# A nanobody against the PH domain of the Dictyostelium guanine nucleotide-binding protein alpha-3 subunit

Target PH domain: RETLRAYLSKKGHVVKNWKLRLFVLKPGSSYMEYFVDETKEQQHLPQGRVPLYGTRVMEYVYNSNNNPREFCLSVETENKNWIISTGSKAQQLEWIEAIKHAIE

Starting nanobody binder, numbered sequentially along the chain: QVQLVESGGGLVQPGGSLRLSCVDSRSITRPYYMNWYRQAPGKERELVAALDNEGNANYADSVKGRFTISRDNAKNTVYLQMRDLKPEDTAVYYCNLLLVYGSGPSPWGQGTQVTVSS

The predicted pose of the binder on its target:
Amino acid sequence: RETLRAYLSKKGHVVKNWKLRLFVLKPGSSYMEYFVDETKEQQHLPQGRVPLYGTRVMEYVYNSNNNPREFCLSVETENKNWIISTGSKAQQLEWIEAIKHAIE
Amino acid sequence: QVQLVESGGGLVQPGGSLRLSCVDSRSITRPYYMNWYRQAPGKERELVAALDNEGNANYADSVKGRFTISRDNAKNTVYLQMRDLKPEDTAVYYCNLLLVYGSGPSPWGQGTQVTVSS
Repeated sequence: RETLRAYLSKKGHVVKNWKLRLFVLKPGSSYMEYFVDETKEQQHLPQGRVPLYGTRVMEYVYNSNNNPREFCLSVETENKNWIISTGSKAQQLEWIEAIKHAIE
Repeated sequence: QVQLVESGGGLVQPGGSLRLSCVDSRSITRPYYMNWYRQAPGKERELVAALDNEGNANYADSVKGRFTISRDNAKNTVYLQMRDLKPEDTAVYYCNLLLVYGSGPSPWGQGTQVTVSS
């Protein structure tokens, strides 16, 4: 498998808005990382990391009357959960499968 | 290896417009982003706009509603249309390609200078 990248939106933990991040999933890594952009990726300065062990990933239904989002997924760990919005059903399924594979 | 050339910068008054061009001399068949970035003096380079190969665009909050990224496939050119320019938009602007799969970002070019000054 190759490194996988996409600009995806994640829901903020403190301010509950959607933030655009570059998500990077490297084969064999213990973490999926996200960056403000690829300049930060080149500098090895992630905005955050998602542990890939002890972690569950699944389709997520984000239902908000004011700001609905389709094609979301959740990544759940013991300490923290991420809600991530993708741009299409195909992208949602690709990222869920890639994350599940990386967890194994 | 992708070769990208930026052009279209210049000096413009506040409220003015410019269109930047990024010409790619080679075809890319794998999924990718063609993105615009900028670097102001004393600041780090930041993403301005990202355009995937399906035409979906994302923008930095500071430029939403003022800048538009687009692609002309016949000319292998990506544009950044900048409107309502402000002094804080002054920077060197770079385009770059980011592959969705595999290798990280391409090497940076020299960019094109945009100066917004009264």

All structures and binding changes described here were predicted by computation, not observed.

Step 1. The binder's Asn35 was changed to Ile, Tyr101 to Ser and Pro105 to Leu. In CDR1, Asn35 had hydrogen-bonded to target Glu38. In CDR3, Tyr101 had lain against target Leu4 and Glu94, hydrogen-bonding to the latter, and Pro105 had rested on Gln42. With these edits, binding was expected to fall far below that of the incumbent, the best design so far. No reliable pose emerged, though the loss of two hydrogen bonds and an aromatic ring offered a plausible cause.

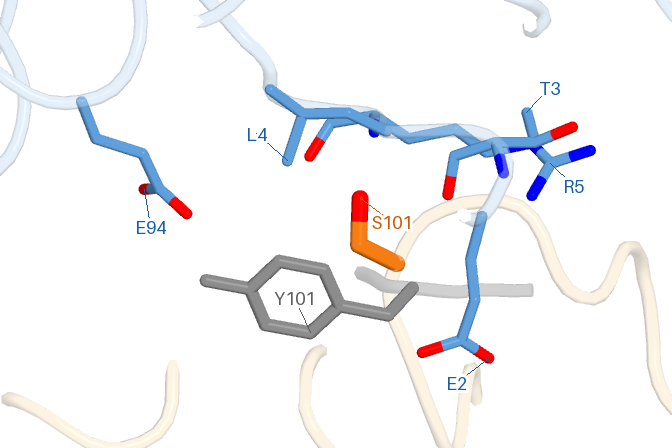
Tyr101 to Ser, overlaid on the earlier pose near target Leu4 and Glu94, with the old side chain gray, the new one orange and target residues blue. These views use one predicted model apiece and draw its polar contacts as dashes; the text goes by what most predictions agree on, which may be fewer bonds.

Step 2. The edits were Asn58 to Met, Tyr101 to Phe and Gly102 to Ser. Asn58, in CDR2, had touched target Leu20, while the backbone of Gly102 had hydrogen-bonded to target Thr3 and Arg5. The model indicated a much weaker interface and could not place the binder with confidence. Phe lacked the hydroxyl needed for the bond to Glu94, and Ser may have constrained the loop.

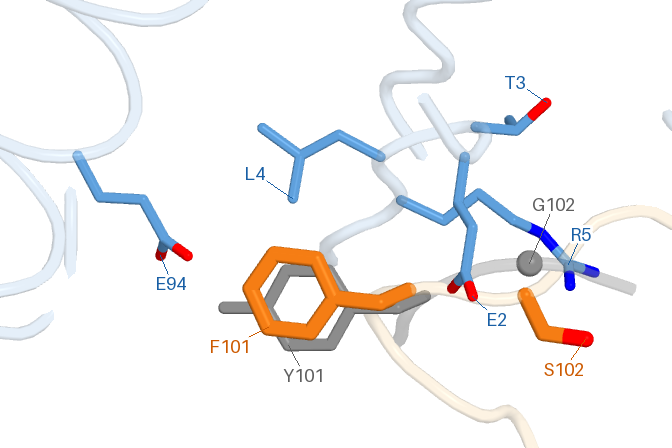
Tyr101 to Phe and Gly102 to Ser, near target Thr3, Leu4, Arg5 and Glu94.

Step 3. Tyr101, the partner of target Leu4 and Glu94, became Trp, and Ser103, whose backbone bonded to target Arg5, became Thr. Compared with the incumbent, this binder showed a loss of predicted affinity. The pose shifted, putting Trp101 against target Arg5, Leu22 and Glu38, with Thr103 only grazing the target. Binder Leu47 and Asn56 gained contacts, but Arg30 lost its salt bridge to target Glu2 and Asn35 its bond to Glu38. The larger ring may have suited the tyrosine's site poorly.

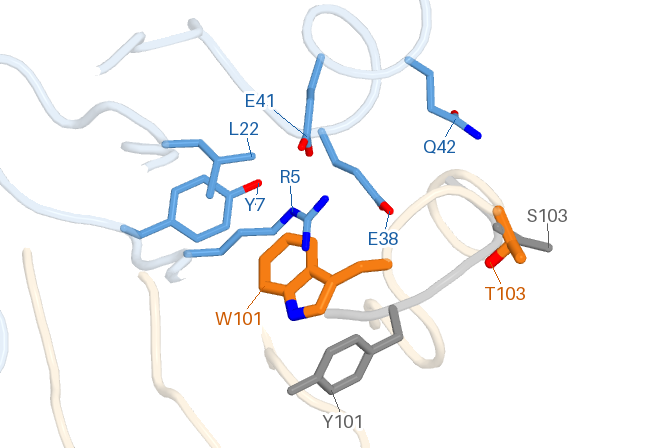
Tyr101 to Trp and Ser103 to Thr, with the old binder overlaid on the new pose, near target Arg5, Leu22 and Glu38.

Step 4. Tyr33 and Tyr101 each became Phe, and Gly104 became Ala. Tyr33, in CDR1, had covered target Ala6 and Tyr7 and bonded to the Tyr7 backbone; Tyr101 had bonded to Glu94, and Gly104 had brushed Arg5. Set against the incumbent, the variant's predicted binding was judged far worse. No dependable pose was found, so the missing hydroxyls could not be weighed separately from the added methyl group.

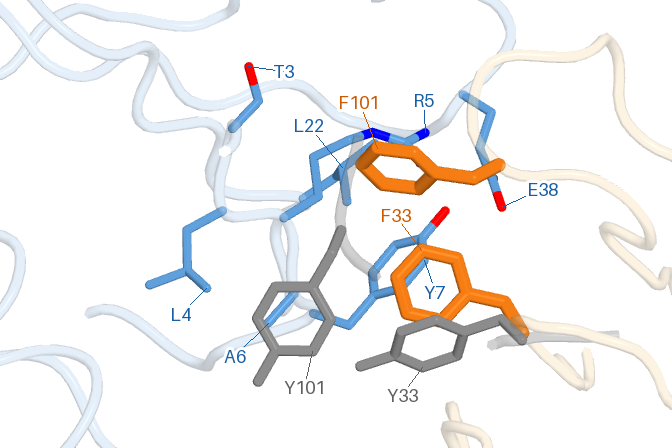
Tyr33 to Phe and Tyr101 to Phe, near target Leu4, Ala6 and Tyr7.

Step 5. Tyr33 went to Glu, Asn35 to Phe and Gly104 to Arg. The old residues had met target Ala6 and Tyr7, Glu38 and, faintly, Arg5, respectively. Binding was expected to drop steeply. The binder's placement was uncertain, but Glu would have put a charge on a largely nonpolar patch, and Arg a like charge near Arg5.

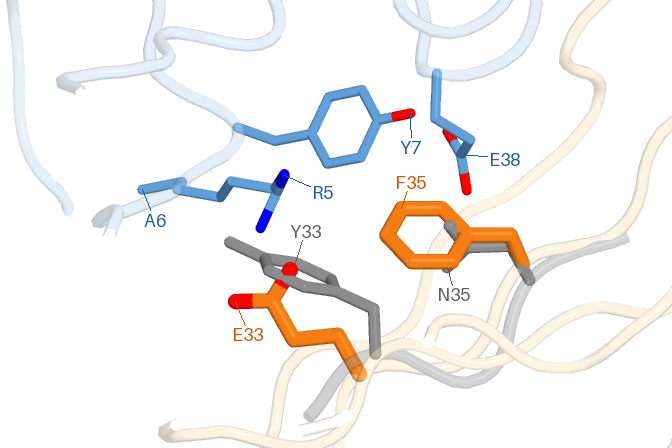
Tyr33 to Glu and Asn35 to Phe, overlaid on the earlier pose near target Ala6, Tyr7 and Glu38.

Step 6. In CDR2, Asn56, which had no lasting contact, became His, and Asn58, which touched target Leu20, became Met. The model indicated a stronger interface, and this variant became the incumbent. His56 also lacked a steady partner, while Met58 stayed on Leu20, where a nonpolar side chain was probably the better match. Binder framework Tyr37 exchanged its packing on target Glu38 for packing on Asp37 and hydrogen bonds to Tyr7 and the Glu38 backbone. The binder's Asn35 and Ser103 lost their hydrogen bonds.

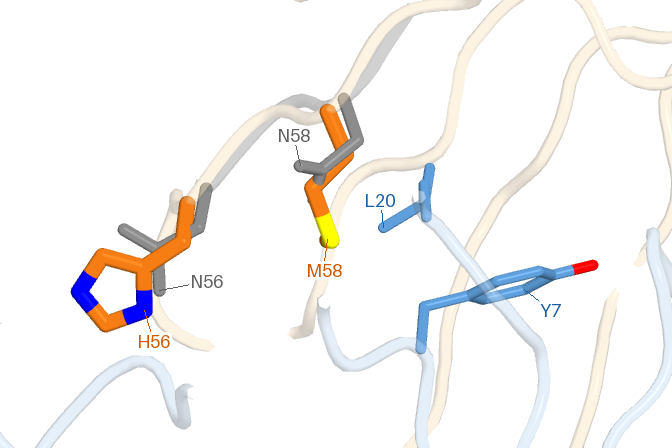
Asn58 to Met and Asn56 to His, with target Tyr7 and Leu20.

Step 7. Tyr33, lying on target Ala6 and Tyr7, became Phe, and Leu98 became Asn. Leu98, in CDR3, had nestled among target Arg5, Tyr7, Leu22 and Glu38. The resulting binder showed a large loss of predicted affinity and had no credible pose. A polar amide was probably a poor substitute for leucine among those side chains, although the edit at 33 may have contributed.

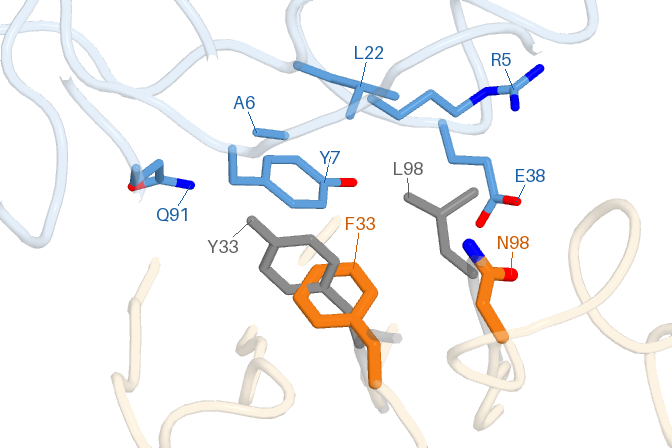
Tyr33 to Phe and Leu98 to Asn, overlaid on the earlier pose near target Ala6, Tyr7 and Leu22.

Step 8. The edits were Leu98 to Asn, Gly102 to Leu and Gly104 to Glu. Leu98 had filled the site by target Tyr7 and Leu22, Gly102 had made backbone bonds to Thr3 and Arg5, and Gly104 had no steady partner. Predicted binding was judged far poorer than the incumbent's. The model settled on no pose; nonpolar packing and the flexibility of CDR3 may both have suffered.

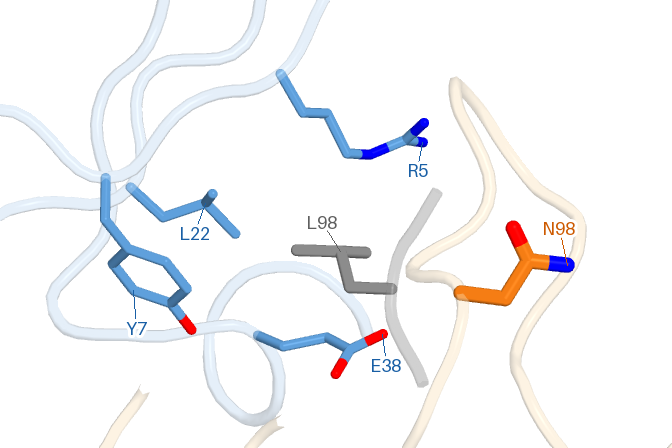
Leu98 to Asn, overlaid on the earlier pose near target Arg5, Tyr7, Leu22 and Glu38.

Step 9. Asn53 went to Ser, Tyr101 to Phe and Gly102 to Ser. Asn53 had no regular contact, whereas the other two had held target Leu4 and Glu94, and Thr3 and Arg5. Binding was expected to decrease sharply. Ser53 remained unengaged, Phe101 kept Leu4 but lost Glu94, and Ser102 kept the bond to Arg5 but lost the one to Thr3. These losses suggested that both the hydroxyl and the glycine helped to fasten the loop, though neither was tested alone.

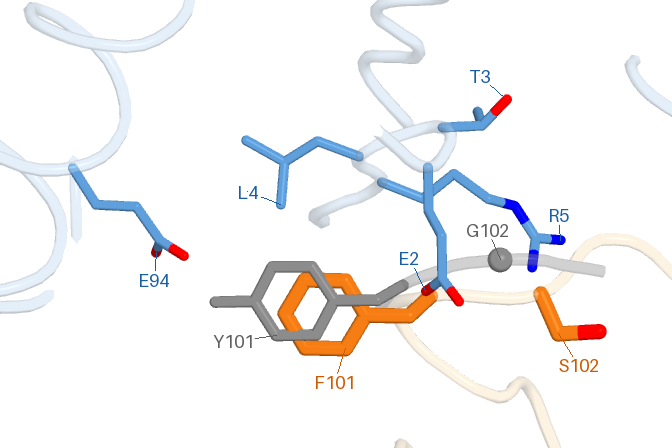
Tyr101 to Phe and Gly102 to Ser, beside target Thr3, Leu4, Arg5 and Glu94.

Step 10. Leu98 became Ile, Tyr101 became Asp and Gly104 became Asn. The leucine had sat by target Tyr7 and Leu22 and the tyrosine by Leu4 and Glu94, while the glycine had been free. The model indicated a severely weakened interface, with no trustworthy pose. Asp may have been repelled by Glu94, and the differently branched Ile may have fitted less well.

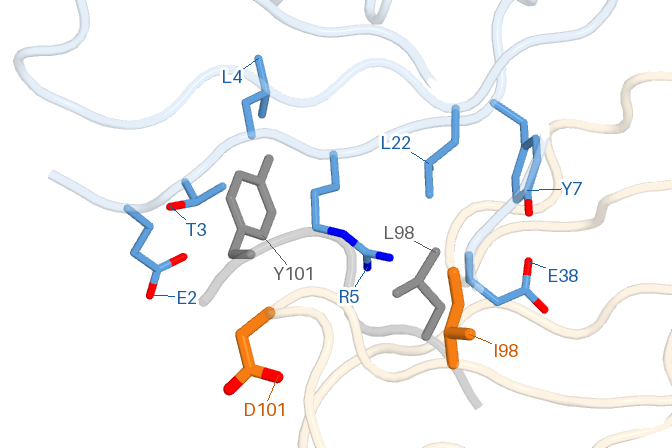
Leu98 to Ile and Tyr101 to Asp, near target Leu4, Tyr7 and Leu22.

Step 11. The edits were Leu99 to Gln, Val100 to Ile and Pro105 to Glu. Leu99 had skimmed target Arg5, Val100 had paired with it backbone to backbone, and Pro105 had no steady contact. Predicted affinity was essentially unchanged, and the incumbent was retained. Gln99 and Ile100 reproduced the old contacts, Glu105 reached target Gln42, and binder Tyr37 gave up its step 6 contacts to pack on Glu38 again. The tolerance probably arose because the replaced side chains had done little at the interface.

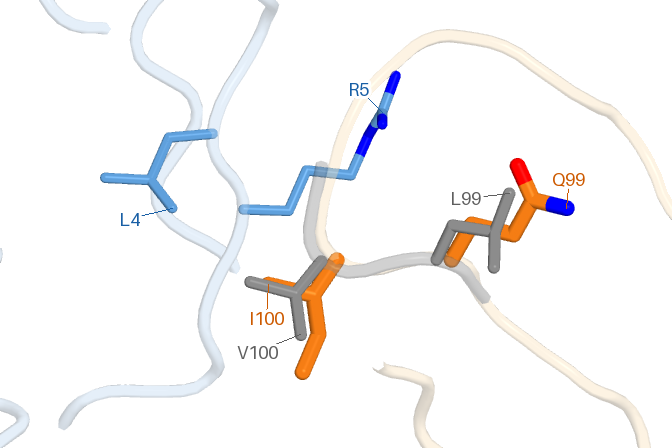
Val100 to Ile and Leu99 to Gln, beside target Leu4 and Arg5.

Step 12. Tyr33, on target Ala6 and Tyr7, became Ile, and Gly102, bonded to target Thr3 and Arg5, became Leu. Against the incumbent, predicted binding was judged much worse. No pose was well supported. Branched side chains may have fitted poorly at either site, particularly where glycine had lain close to the target backbone.

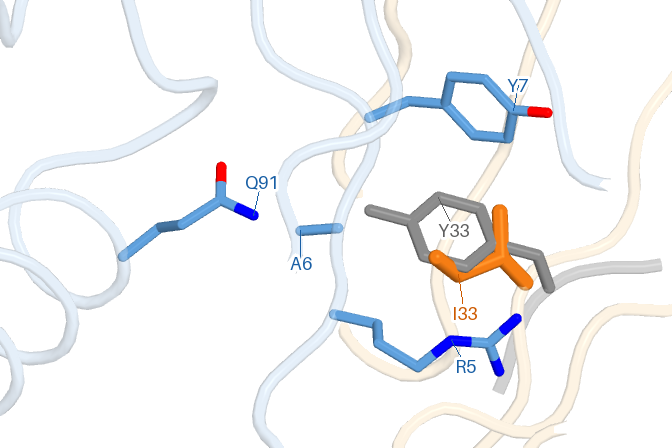
Tyr33 to Ile, near target Ala6 and Tyr7.

Step 13. Tyr33 went to Leu, Asn96 to Glu and Ser103 to Glu. Tyr33 had covered target Ala6 and Tyr7, while the other two had only brushed Glu38 and Arg5, respectively. Binding was expected to decline greatly. The binder adopted a different pose, with Leu33 on target Leu20, Glu96 just reaching Arg69, and Glu103 grazing Asn66 and Asn67. The added negative charges may have disfavored the original site, which included target Glu38 and Glu41.

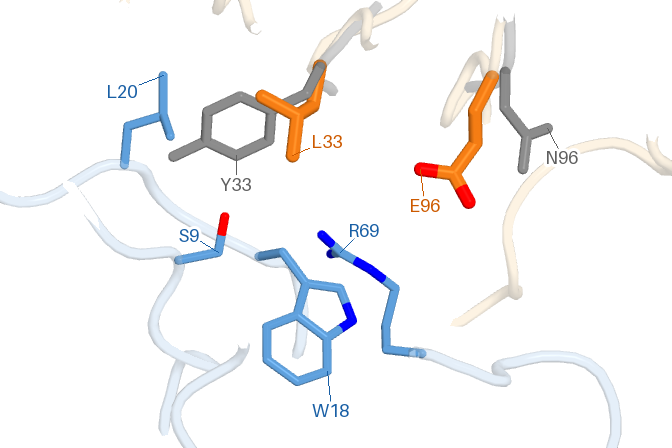
Tyr33 to Leu and Asn96 to Glu, with the old binder overlaid on the new pose, near target Leu20 and Arg69.

Step 14. Tyr33 became Met, Glu54 became Tyr and Ser103 became Tyr. Tyr33 had lain on target Ala6 and Tyr7, Glu54 had no stable partner, and Ser103 had scarcely met Arg5. The model indicated a strengthened interface, and the variant became the incumbent. Met33 kept the packing without the hydrogen bond, Tyr54 reached target Ala90, and Tyr103 spread over Thr3, Arg5 and Glu41, hydrogen-bonding to the last. Binder Asn35, Tyr37 and Leu47 gained packing, although Arg30 lost its salt bridge and Tyr37 its contacts with target Tyr7 and Asp37. The gain plausibly came from two rings covering unused surface, but no edit was isolated.

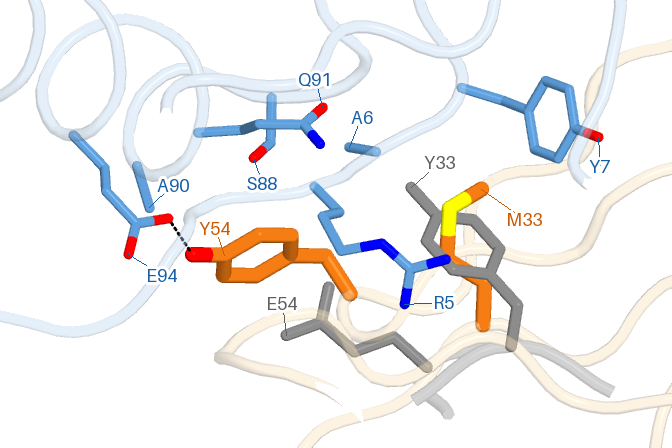
Tyr33 to Met and Glu54 to Tyr, near target Ala6, Tyr7 and Ala90.

Step 15. The edits were His56 to Asp, Val100 to Gln and Tyr101 to Arg. His56 had by then settled on target Gly87 and Ser88, bonding to the Gly87 backbone. Val100 had paired with Arg5, and Tyr101 had met Glu2, Leu4 and Glu94. This binder showed a steep loss of predicted affinity and could not be placed reliably. Although Arg complemented the nearby glutamates in charge, it may have been unable to replace the ring's packing.

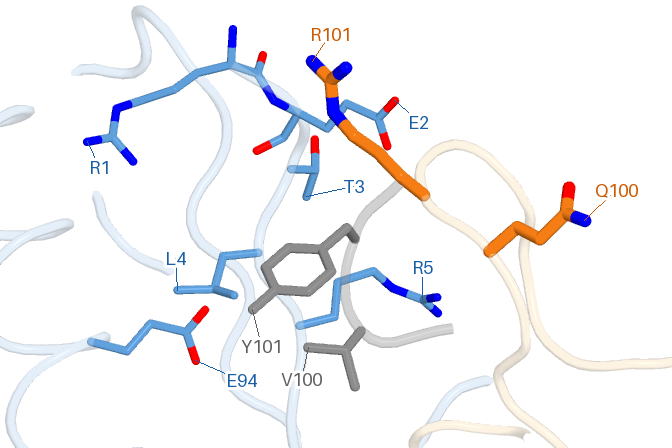
Tyr101 to Arg and Val100 to Gln, overlaid on the earlier pose near target Glu2, Leu4, Arg5 and Glu94.

Step 16. Pro31 went to Ser, Asp52 to Ser and Tyr59 to Phe. Pro31 had no steady contact, Asp52 had grazed target Gly87 and Gln91, and Tyr59 had brushed Leu20. Predicted binding was judged better, making this variant the incumbent. Ser31 stayed unengaged, while Ser52 and Phe59 only skimmed Gln91 and Leu20. Binder Ala50 and Met58 gained packing on target Tyr7 and Leu8, respectively, and binder Glu44 lost a salt bridge to Lys40. The edited residues' own contacts did not explain the gain.

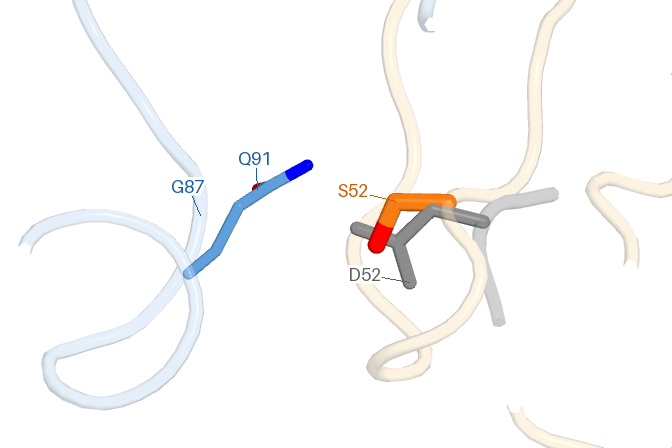
Asp52 to Ser, near target Gly87 and Gln91.

Step 17. Tyr101 became Ser and Tyr103 became Asp. The first had held target Leu4 and Glu94, and the second Thr3, Arg5 and Glu41. Binding was expected to fall far below the incumbent's, and no convincing pose remained. Removing both rings probably stripped away much of the loop's packing, and Asp may also have been repelled by Glu41.

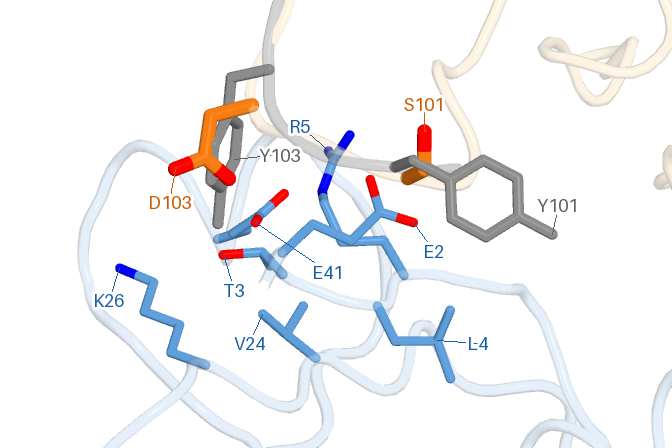
Tyr103 to Asp and Tyr101 to Ser, near target Thr3, Leu4, Arg5 and Glu41.

The best design was that of step 16, which carried the edits of steps 6, 14 and 16. It had a confidently modelled interface and far better predicted binding than the starting nanobody.

Final binder: QVQLVESGGGLVQPGGSLRLSCVDSRSITRSYMMNWYRQAPGKERELVAALSNYGHAMFADSVKGRFTISRDNAKNTVYLQMRDLKPEDTAVYYCNLLLVYGYGPSPWGQGTQVTVSS

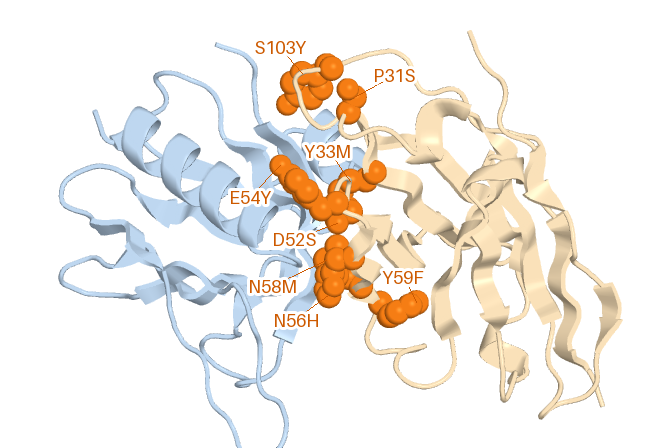
The final complex, with the target pale blue, the binder pale orange and side chains differing from the start as orange spheres.

The predictions favored a binder whose CDR3 backbone, at positions 99, 100 and 102, hydrogen-bonded to target Arg5 and Thr3. Around this pairing they favored Leu98 against target Tyr7 and Leu22, Tyr101 on Leu4 and Glu94, and glycine at 102. Every variant replacing one of these three fared worse, as did those replacing Gly104, although always alongside other edits. Side chains at 99, 100 and 105 appeared more forgiving.

The preferred designs also covered target Ala6, Tyr7, Leu8 and Leu20 with flexible, nonpolar methionines at 33 and 58, supported by Leu47 and Ala50. Tyrosine suited sites where a ring could pack while bonding to a glutamate: in the final model, binder positions 37, 54, 101 and 103 met target Glu38, Glu94, Glu94 and Glu41, respectively. The predictions argued for avoiding acidic residues near those glutamates, small or charged replacements for the CDR3 tyrosines, a polar residue at 98 and added bulk at 102.